Designing a nanobody against a Fido domain-containing protein

Target, a Fido domain-containing protein: MQLDTLVPVDQRPDADQLSAILDLCAWAHAEWIRIHPFANGNGRTARLWANSLALRYGLPPFIRLRPRPDNGYGDAGAKAMQGDWRPTAVVFQRLLDAFIEEH

Starting nanobody, numbered sequentially along the chain: EVQLVESGGGLVQAGGSLRLFCAASGFTFSNYMDAWLRQAPGKRREWVALIGPDGYTKYADSVKDRFTISRDNAKNTVSLQMNSLKPEDTAIYFCARFDVLGIALWGQGTQVTVSS

Co-folded model of the target and the binder:
Amino acid sequence: MQLDTLVPVDQRPDADQLSAILDLCAWAHAEWIRIHPFANGNGRTARLWANSLALRYGLPPFIRLRPRPDNGYGDAGAKAMQGDWRPTAVVFQRLLDAFIEEH
Amino acid sequence: EVQLVESGGGLVQAGGSLRLFCAASGFTFSNYMDAWLRQAPGKRREWVALIGPDGYTKYADSVKDRFTISRDNAKNTVSLQMNSLKPEDTAIYFCARFDVLGIALWGQGTQVTVSS
């Protein structure tokens, strides 16, 4: 069951909802990277978690687990380690656009 | 026990202003994303405003320049200042708080009614 607060299961998010969902996913992913709770596997775990949030709010699991994404993902992760999550949001928009283009 | 409680809703004439408050209780100091959403009868719930721990804000196009989201970390409150209200702003307004795991806590909502 989807949460009823943002998007019904049978509808696409509108532009404002999509933007808010991407920001939430990017922030959660970037915070996971910054906190760095495990000795290794933090990046893959963060990607799994962000995909879970995306699915909860009506988006596909647009973040490739392996190999790690391109499109500036690594550079954004470095900024996330410093507390700056906004570059990850830019990357996630690119990843979603690429995912939609590939179907 | 953690809670979000909205207040400040009411009836106001078009062109007027209201300030909504969201009181958070039972939370420790932490990083949160906070949001206001609204739902009018017969319409889908829509996102209104978002505020992050670093002061980042984002607004839905329909409320940009009229609404201002703010957060007072000392009082653990999130506010929505609503100016230049229009009848189409009539809705139940909800605040939401997302933790770093993306788990959302929702308030019960407060009714805002804007008359012509």

All structures and binding effects here are computational predictions rather than experimental measurements.

1. Q: Hypothetically, would Leu50→Phe + Leu101→Ala make the binder better or worse than the reference, the best design so far, which is initially the starting nanobody?
A: Worse, by prediction. In CDR2, Phe50 lies against target Asp23 as leucine did, but binder Tyr56 stops packing there. In CDR3, Leu101 packs against target Trp49 and hydrogen-bonds to it through the backbone, whereas Ala101 only grazes it. This design cannot tell us which mutation is responsible.

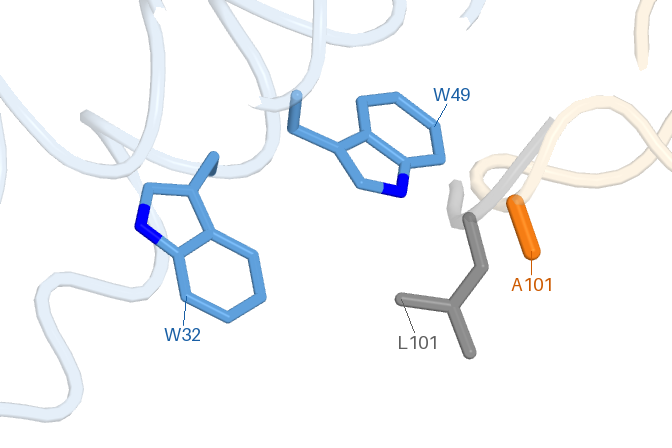
Leu101→Ala beside target Trp32 and Trp49, with the old side chain gray, the new one orange and target residues blue. Only one of the repeated predictions is pictured each time, with dashes for its possible hydrogen bonds; the text follows the consensus of the predictions, so the two can differ.

2. Q: What's the verdict on Tyr56→Val?
A: Unfavourable, with weaker predicted binding. This CDR2 tyrosine hydrogen-bonds to target Asp23 and rests against Asp23, Trp85 and Arg86. Valine has neither the ring nor the hydroxyl, a plausible cause, although the variant cannot be placed reliably on the target.

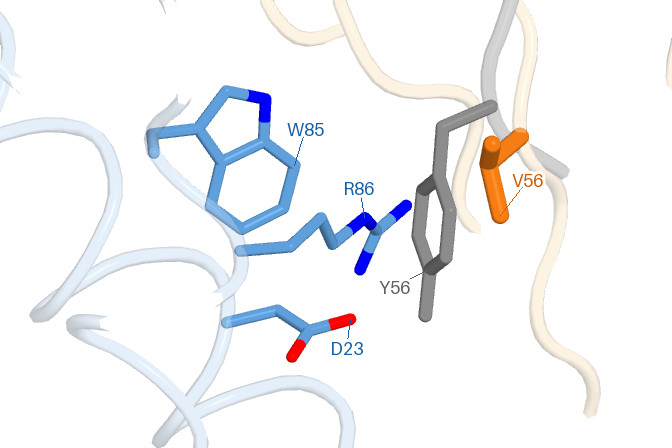
Tyr56→Val with target Asp23, Trp85 and Arg86.

3. Q: Does Leu101→Tyr enhance binding?
A: No, predicted binding is about the same. Leucine's contacts with target Trp49 give way to ring packing against target Trp32, apparently an even trade. The reference keeps leucine.

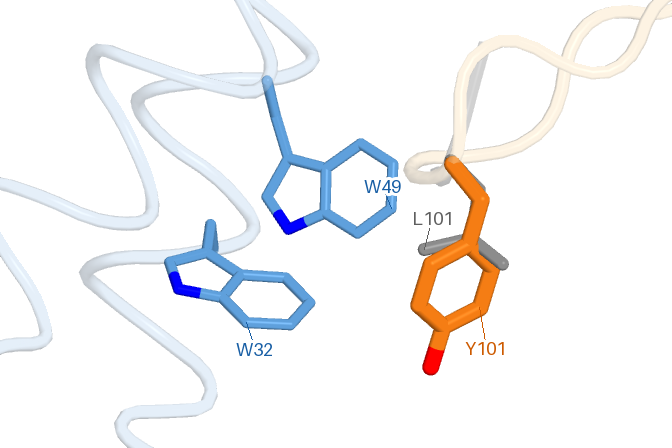
Leu101→Tyr near target Trp32 and Trp49.

4. Q: Is Met33→Ile + Lys58→Arg a neutral change?
A: No, it's predicted to be detrimental. In the reference, Met33 of CDR1 packs against target Trp27 and Trp85, while Lys58 of CDR2 hydrogen-bonds to target Ser19 and forms a salt bridge with Asp23. Isoleucine is shorter and branched, and arginine keeps the charge in a bulkier group. Either might fit poorly, but the variant's placement is too uncertain to say.

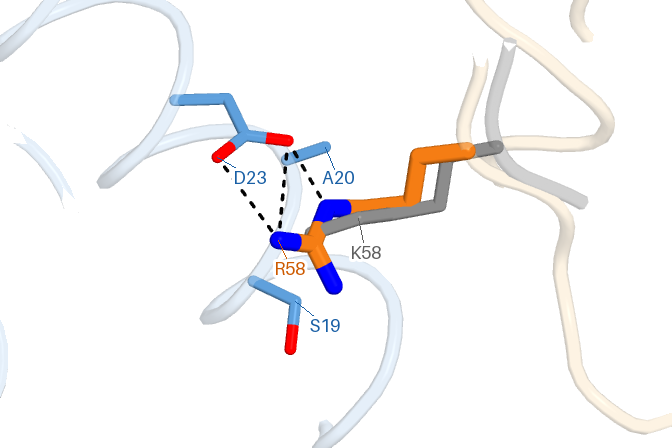
Lys58→Arg beside target Ser19, Ala20 and Asp23.

5. Q: Would Lys58→Asp + Leu101→Glu help or hurt?
A: It is predicted to hurt badly, and no dependable binding arrangement emerges. Asp58 would replace the salt bridge to target Asp23 with like charges, and Glu101 would bring a charge to the hydrophobic contact with target Trp49. Both are plausible penalties.

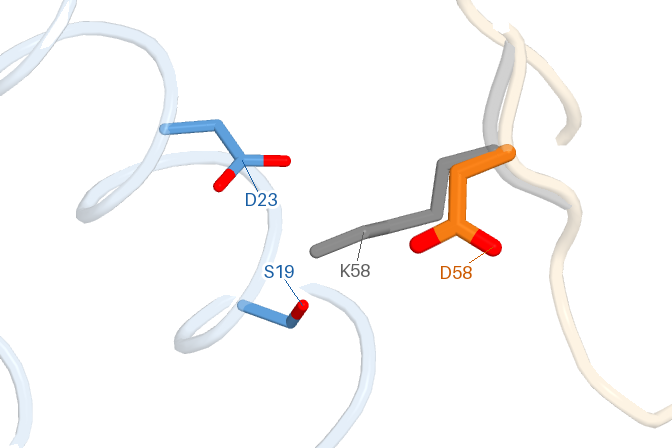
Lys58→Asp with target Ser19 and Asp23, the variant laid onto the reference's pose.

6. Q: What's the verdict on Leu101→Ala alone?
A: Neutral, with computed binding essentially unchanged. Alanine still packs against target Trp49, and binder Val100 takes over the backbone hydrogen bond. A large side chain seems unnecessary here, which points to Leu50→Phe, or the combination, as the problem in design 1. The reference stays.

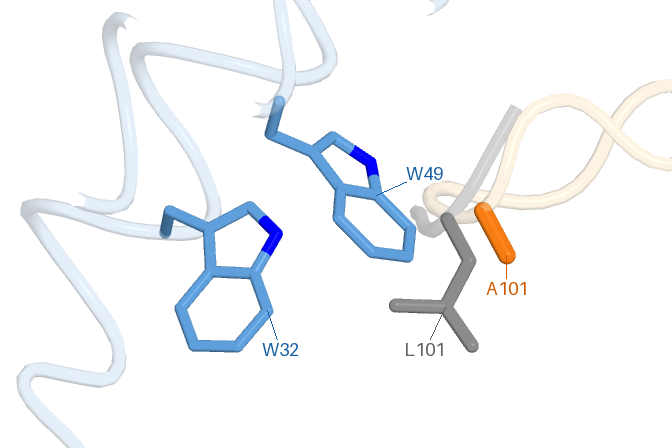
Leu101→Ala near target Trp32 and Trp49.

7. Q: Does Met33→Val + Asp54→Thr enhance binding?
A: No, it greatly reduces predicted binding. Valine may be too short to reach target Trp27 and Trp85 as methionine does, and threonine may not preserve the hydrogen bond from CDR2's Asp54 to Trp85. With no trustworthy model of this complex, both ideas remain inferences.

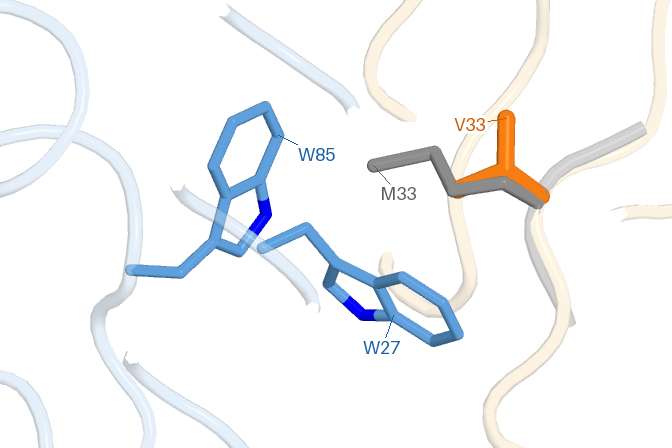
Met33→Val with target Trp27 and Trp85, the variant laid onto the reference's pose.

8. Q: Is Tyr56→Leu + Gly102→Arg neutral as far as binding goes?
A: No, it's detrimental in the model. Leu56 keeps tyrosine's packing against target Arg86 but gives up Asp23 and Trp85. In CDR3, Gly102 skims target Trp49, Leu53 and Tyr57, and arginine finds no lasting partner. Binder framework residues Arg44 and Arg45 also lose hydrogen bonds to target Arg12 and Gln17. The causes are entangled, but the result agrees with design 2 in favouring tyrosine at position 56.

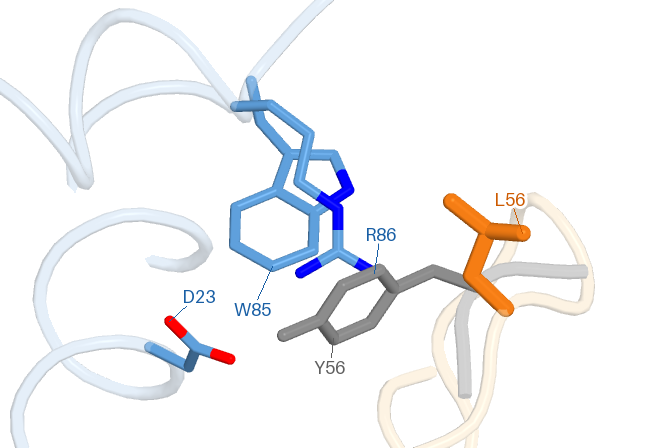
Tyr56→Leu with target Asp23, Trp85 and Arg86.

9. Q: Hypothetically, would Val100→Tyr make this binder worse or better?
A: Better, by prediction, and it becomes the reference. In CDR3, valine packs against target Trp27 and Glu31. Tyrosine keeps these, extends to Trp32 and Ile35, and adds a backbone hydrogen bond to Trp49. Its broad ring probably covers a largely hydrophobic helical surface that valine leaves partly bare.

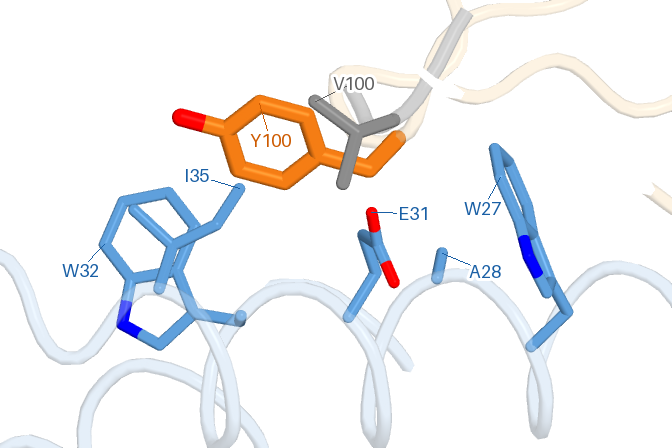
Val100→Tyr among target Trp27, Ala28, Glu31, Trp32 and Ile35.

10. Q: What's the verdict on Lys58→Asn + Asp99→Thr?
A: Favourable: predicted binding improves, and both mutations enter the reference. Asn58 gives up lysine's salt bridge but hydrogen-bonds to both target Ser19 and Asp23, so a neutral amide can serve here. CDR3 position 99 only brushes target Trp27 before and after. Removing its negative charge might help, but neither mutation is tested alone.

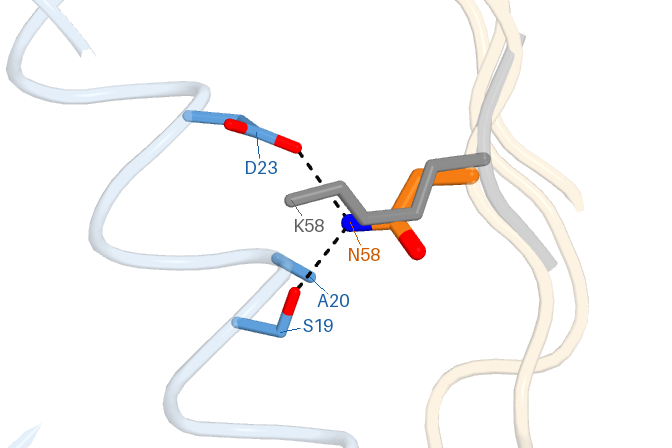
Lys58→Asn beside target Ser19, Ala20 and Asp23.

11. Q: Does Gly52→Phe + Phe98→Tyr enhance binding?
A: Yes, it enhances predicted binding, and this design is the new reference. Gly52 in CDR2 has no steady partner, whereas phenylalanine packs against target Asp23, Trp27 and Trp85. In CDR3, Tyr98 retains the contact with target Leu24. Binder framework residue Trp47 gains target Ile21, Tyr57 and a backbone hydrogen bond to Gln17, while binder Met33 leaves Trp85 and Leu50 leaves Asp23. Filling the space beside the target tryptophans is an appealing explanation, though the credit belongs to the pair.

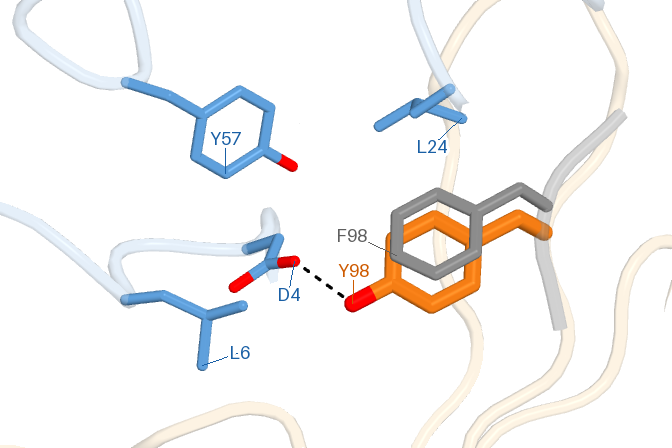
Phe98→Tyr with target Asp4, Leu6, Leu24 and Tyr57.

12. Q: Is Phe52→Ala + Asn58→Arg a neutral change?
A: No, it's predicted to be detrimental. Ala52 holds on to target Trp85 but loses Asp23 and Trp27, and binder Trp47 sheds its recently gained contacts. Arg58 replaces asparagine's hydrogen bonds with packing and a salt bridge to target Asp23, while binder Asp54 pairs with target Arg86. The new charge pairs apparently fail to make up for the lost packing and hydrogen bonds.

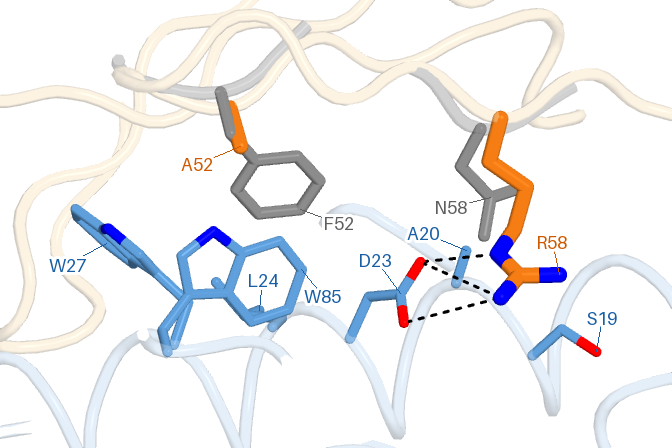
Phe52→Ala + Asn58→Arg with target Ser19, Asp23, Trp27 and Trp85.

13. Q: Would Tyr32→Ile + Leu50→Val leave the binder worse or better?
A: Much worse, according to the prediction. CDR1 position 32 has only glancing contact with target Trp27 either way. Leu50 packs against target Ala20, which the shorter valine no longer holds, and binder Tyr56 loses a hydrogen bond to target Arg86. These modest changes do not fully explain so large a drop.

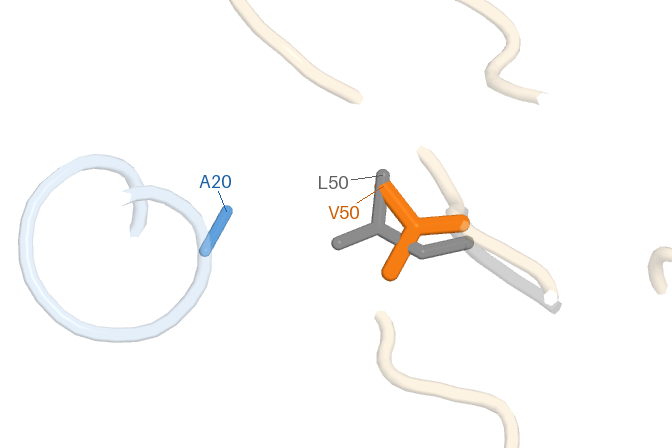
Leu50→Val beside target Ala20.

14. Q: What's the verdict on Ala104→Val?
A: Neutral. Predicted binding hardly moves, so the reference keeps alanine. This CDR3 residue skims target Met1, Gln2 and Asp4. Valine packs against Asp4, but binder Arg44 loses a hydrogen bond to target Gln11. Extra hydrophobic bulk seems to offer little beside this polar stretch.

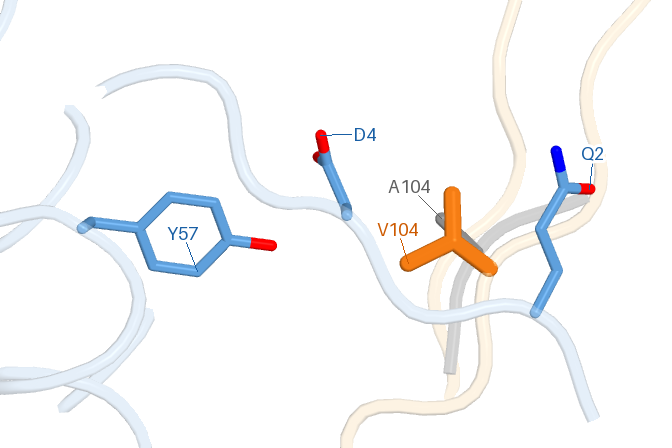
Ala104→Val near target Gln2, Asp4 and Tyr57.

15. Q: Does Asn58→Leu + Tyr100→Asn enhance binding?
A: No, predicted binding falls sharply. Leu58 packs against target Ser19 and Ala20, but its side chain cannot hydrogen-bond to Ser19 or Asp23. Asn100 retains target Glu31 while losing Trp27, Trp32 and Ile35. Each site probably now has unsuitable chemistry, with a greasy group facing polar partners and a small amide facing hydrophobic ones.

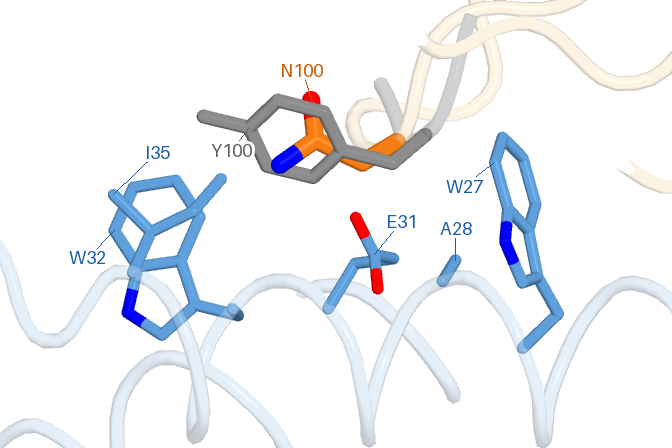
Tyr100→Asn among target Trp27, Ala28, Glu31, Trp32 and Ile35.

16. Q: Is Tyr32→Phe neutral as far as binding goes?
A: Yes, it's about neutral in the model, and the reference is unchanged. Both rings merely graze target Trp27, so the hydroxyl appears dispensable. Whether the ring itself matters remains open, since design 13 also changes Leu50.

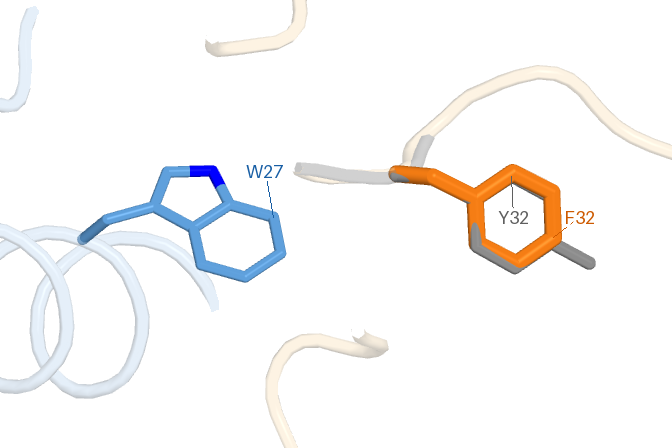
Tyr32→Phe beside target Trp27.

The best design overall is design 11, which carries Gly52→Phe + Lys58→Asn + Phe98→Tyr + Asp99→Thr + Val100→Tyr. It is predicted to bind far better than the start, with a confidently modelled interface.

Final sequence: EVQLVESGGGLVQAGGSLRLFCAASGFTFSNYMDAWLRQAPGKRREWVALIFPDGYTNYADSVKDRFTISRDNAKNTVSLQMNSLKPEDTAIYFCARYTYLGIALWGQGTQVTVSS

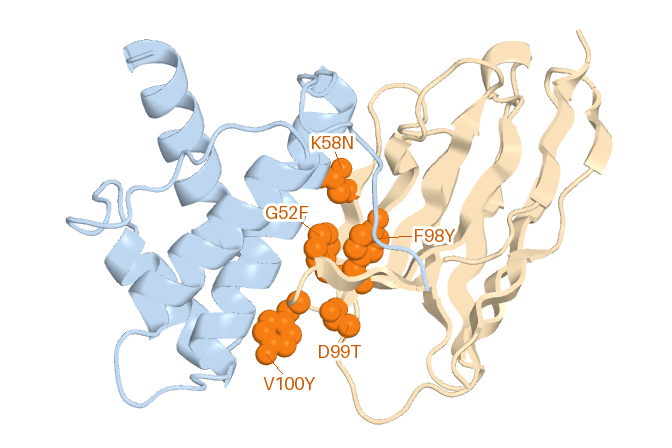
The final complex, with the target pale blue, the binder pale orange and side chains that differ from the start as orange spheres.

For this target, the predictions favour aromatic side chains against its tryptophan-rich helical face. The clearest case is binder Tyr100, covering target Trp27, Glu31, Trp32 and Ile35. Binder Tyr56 is also favoured, against target Trp85 and Arg86. Support for binder Phe52, beside target Asp23, Trp27 and Trp85, comes only from paired mutations, as does that for Asn58 as a hydrogen-bonding partner of target Ser19 and Asp23.

Around these, the best model uses hydrophobic packing from binder Met33 on target Trp27, Leu50 on Ala20, Tyr98 on Leu24, and Trp47 across Ala20, Ile21, Leu24 and Tyr57. Binder Asp54 hydrogen-bonds to target Trp85. There is latitude at binder positions 32 (tyrosine or phenylalanine), 101 (leucine, alanine or tyrosine) and 104 (alanine or valine).

The predictions disfavour replacing the binder's rings at 56 and 100 with smaller side chains. With less certainty, because the mutations come in pairs, they also argue against shrinking Phe52, replacing Leu50, shortening Met33, putting an acidic or purely hydrophobic residue at 58, and adding charge at 101 or 102.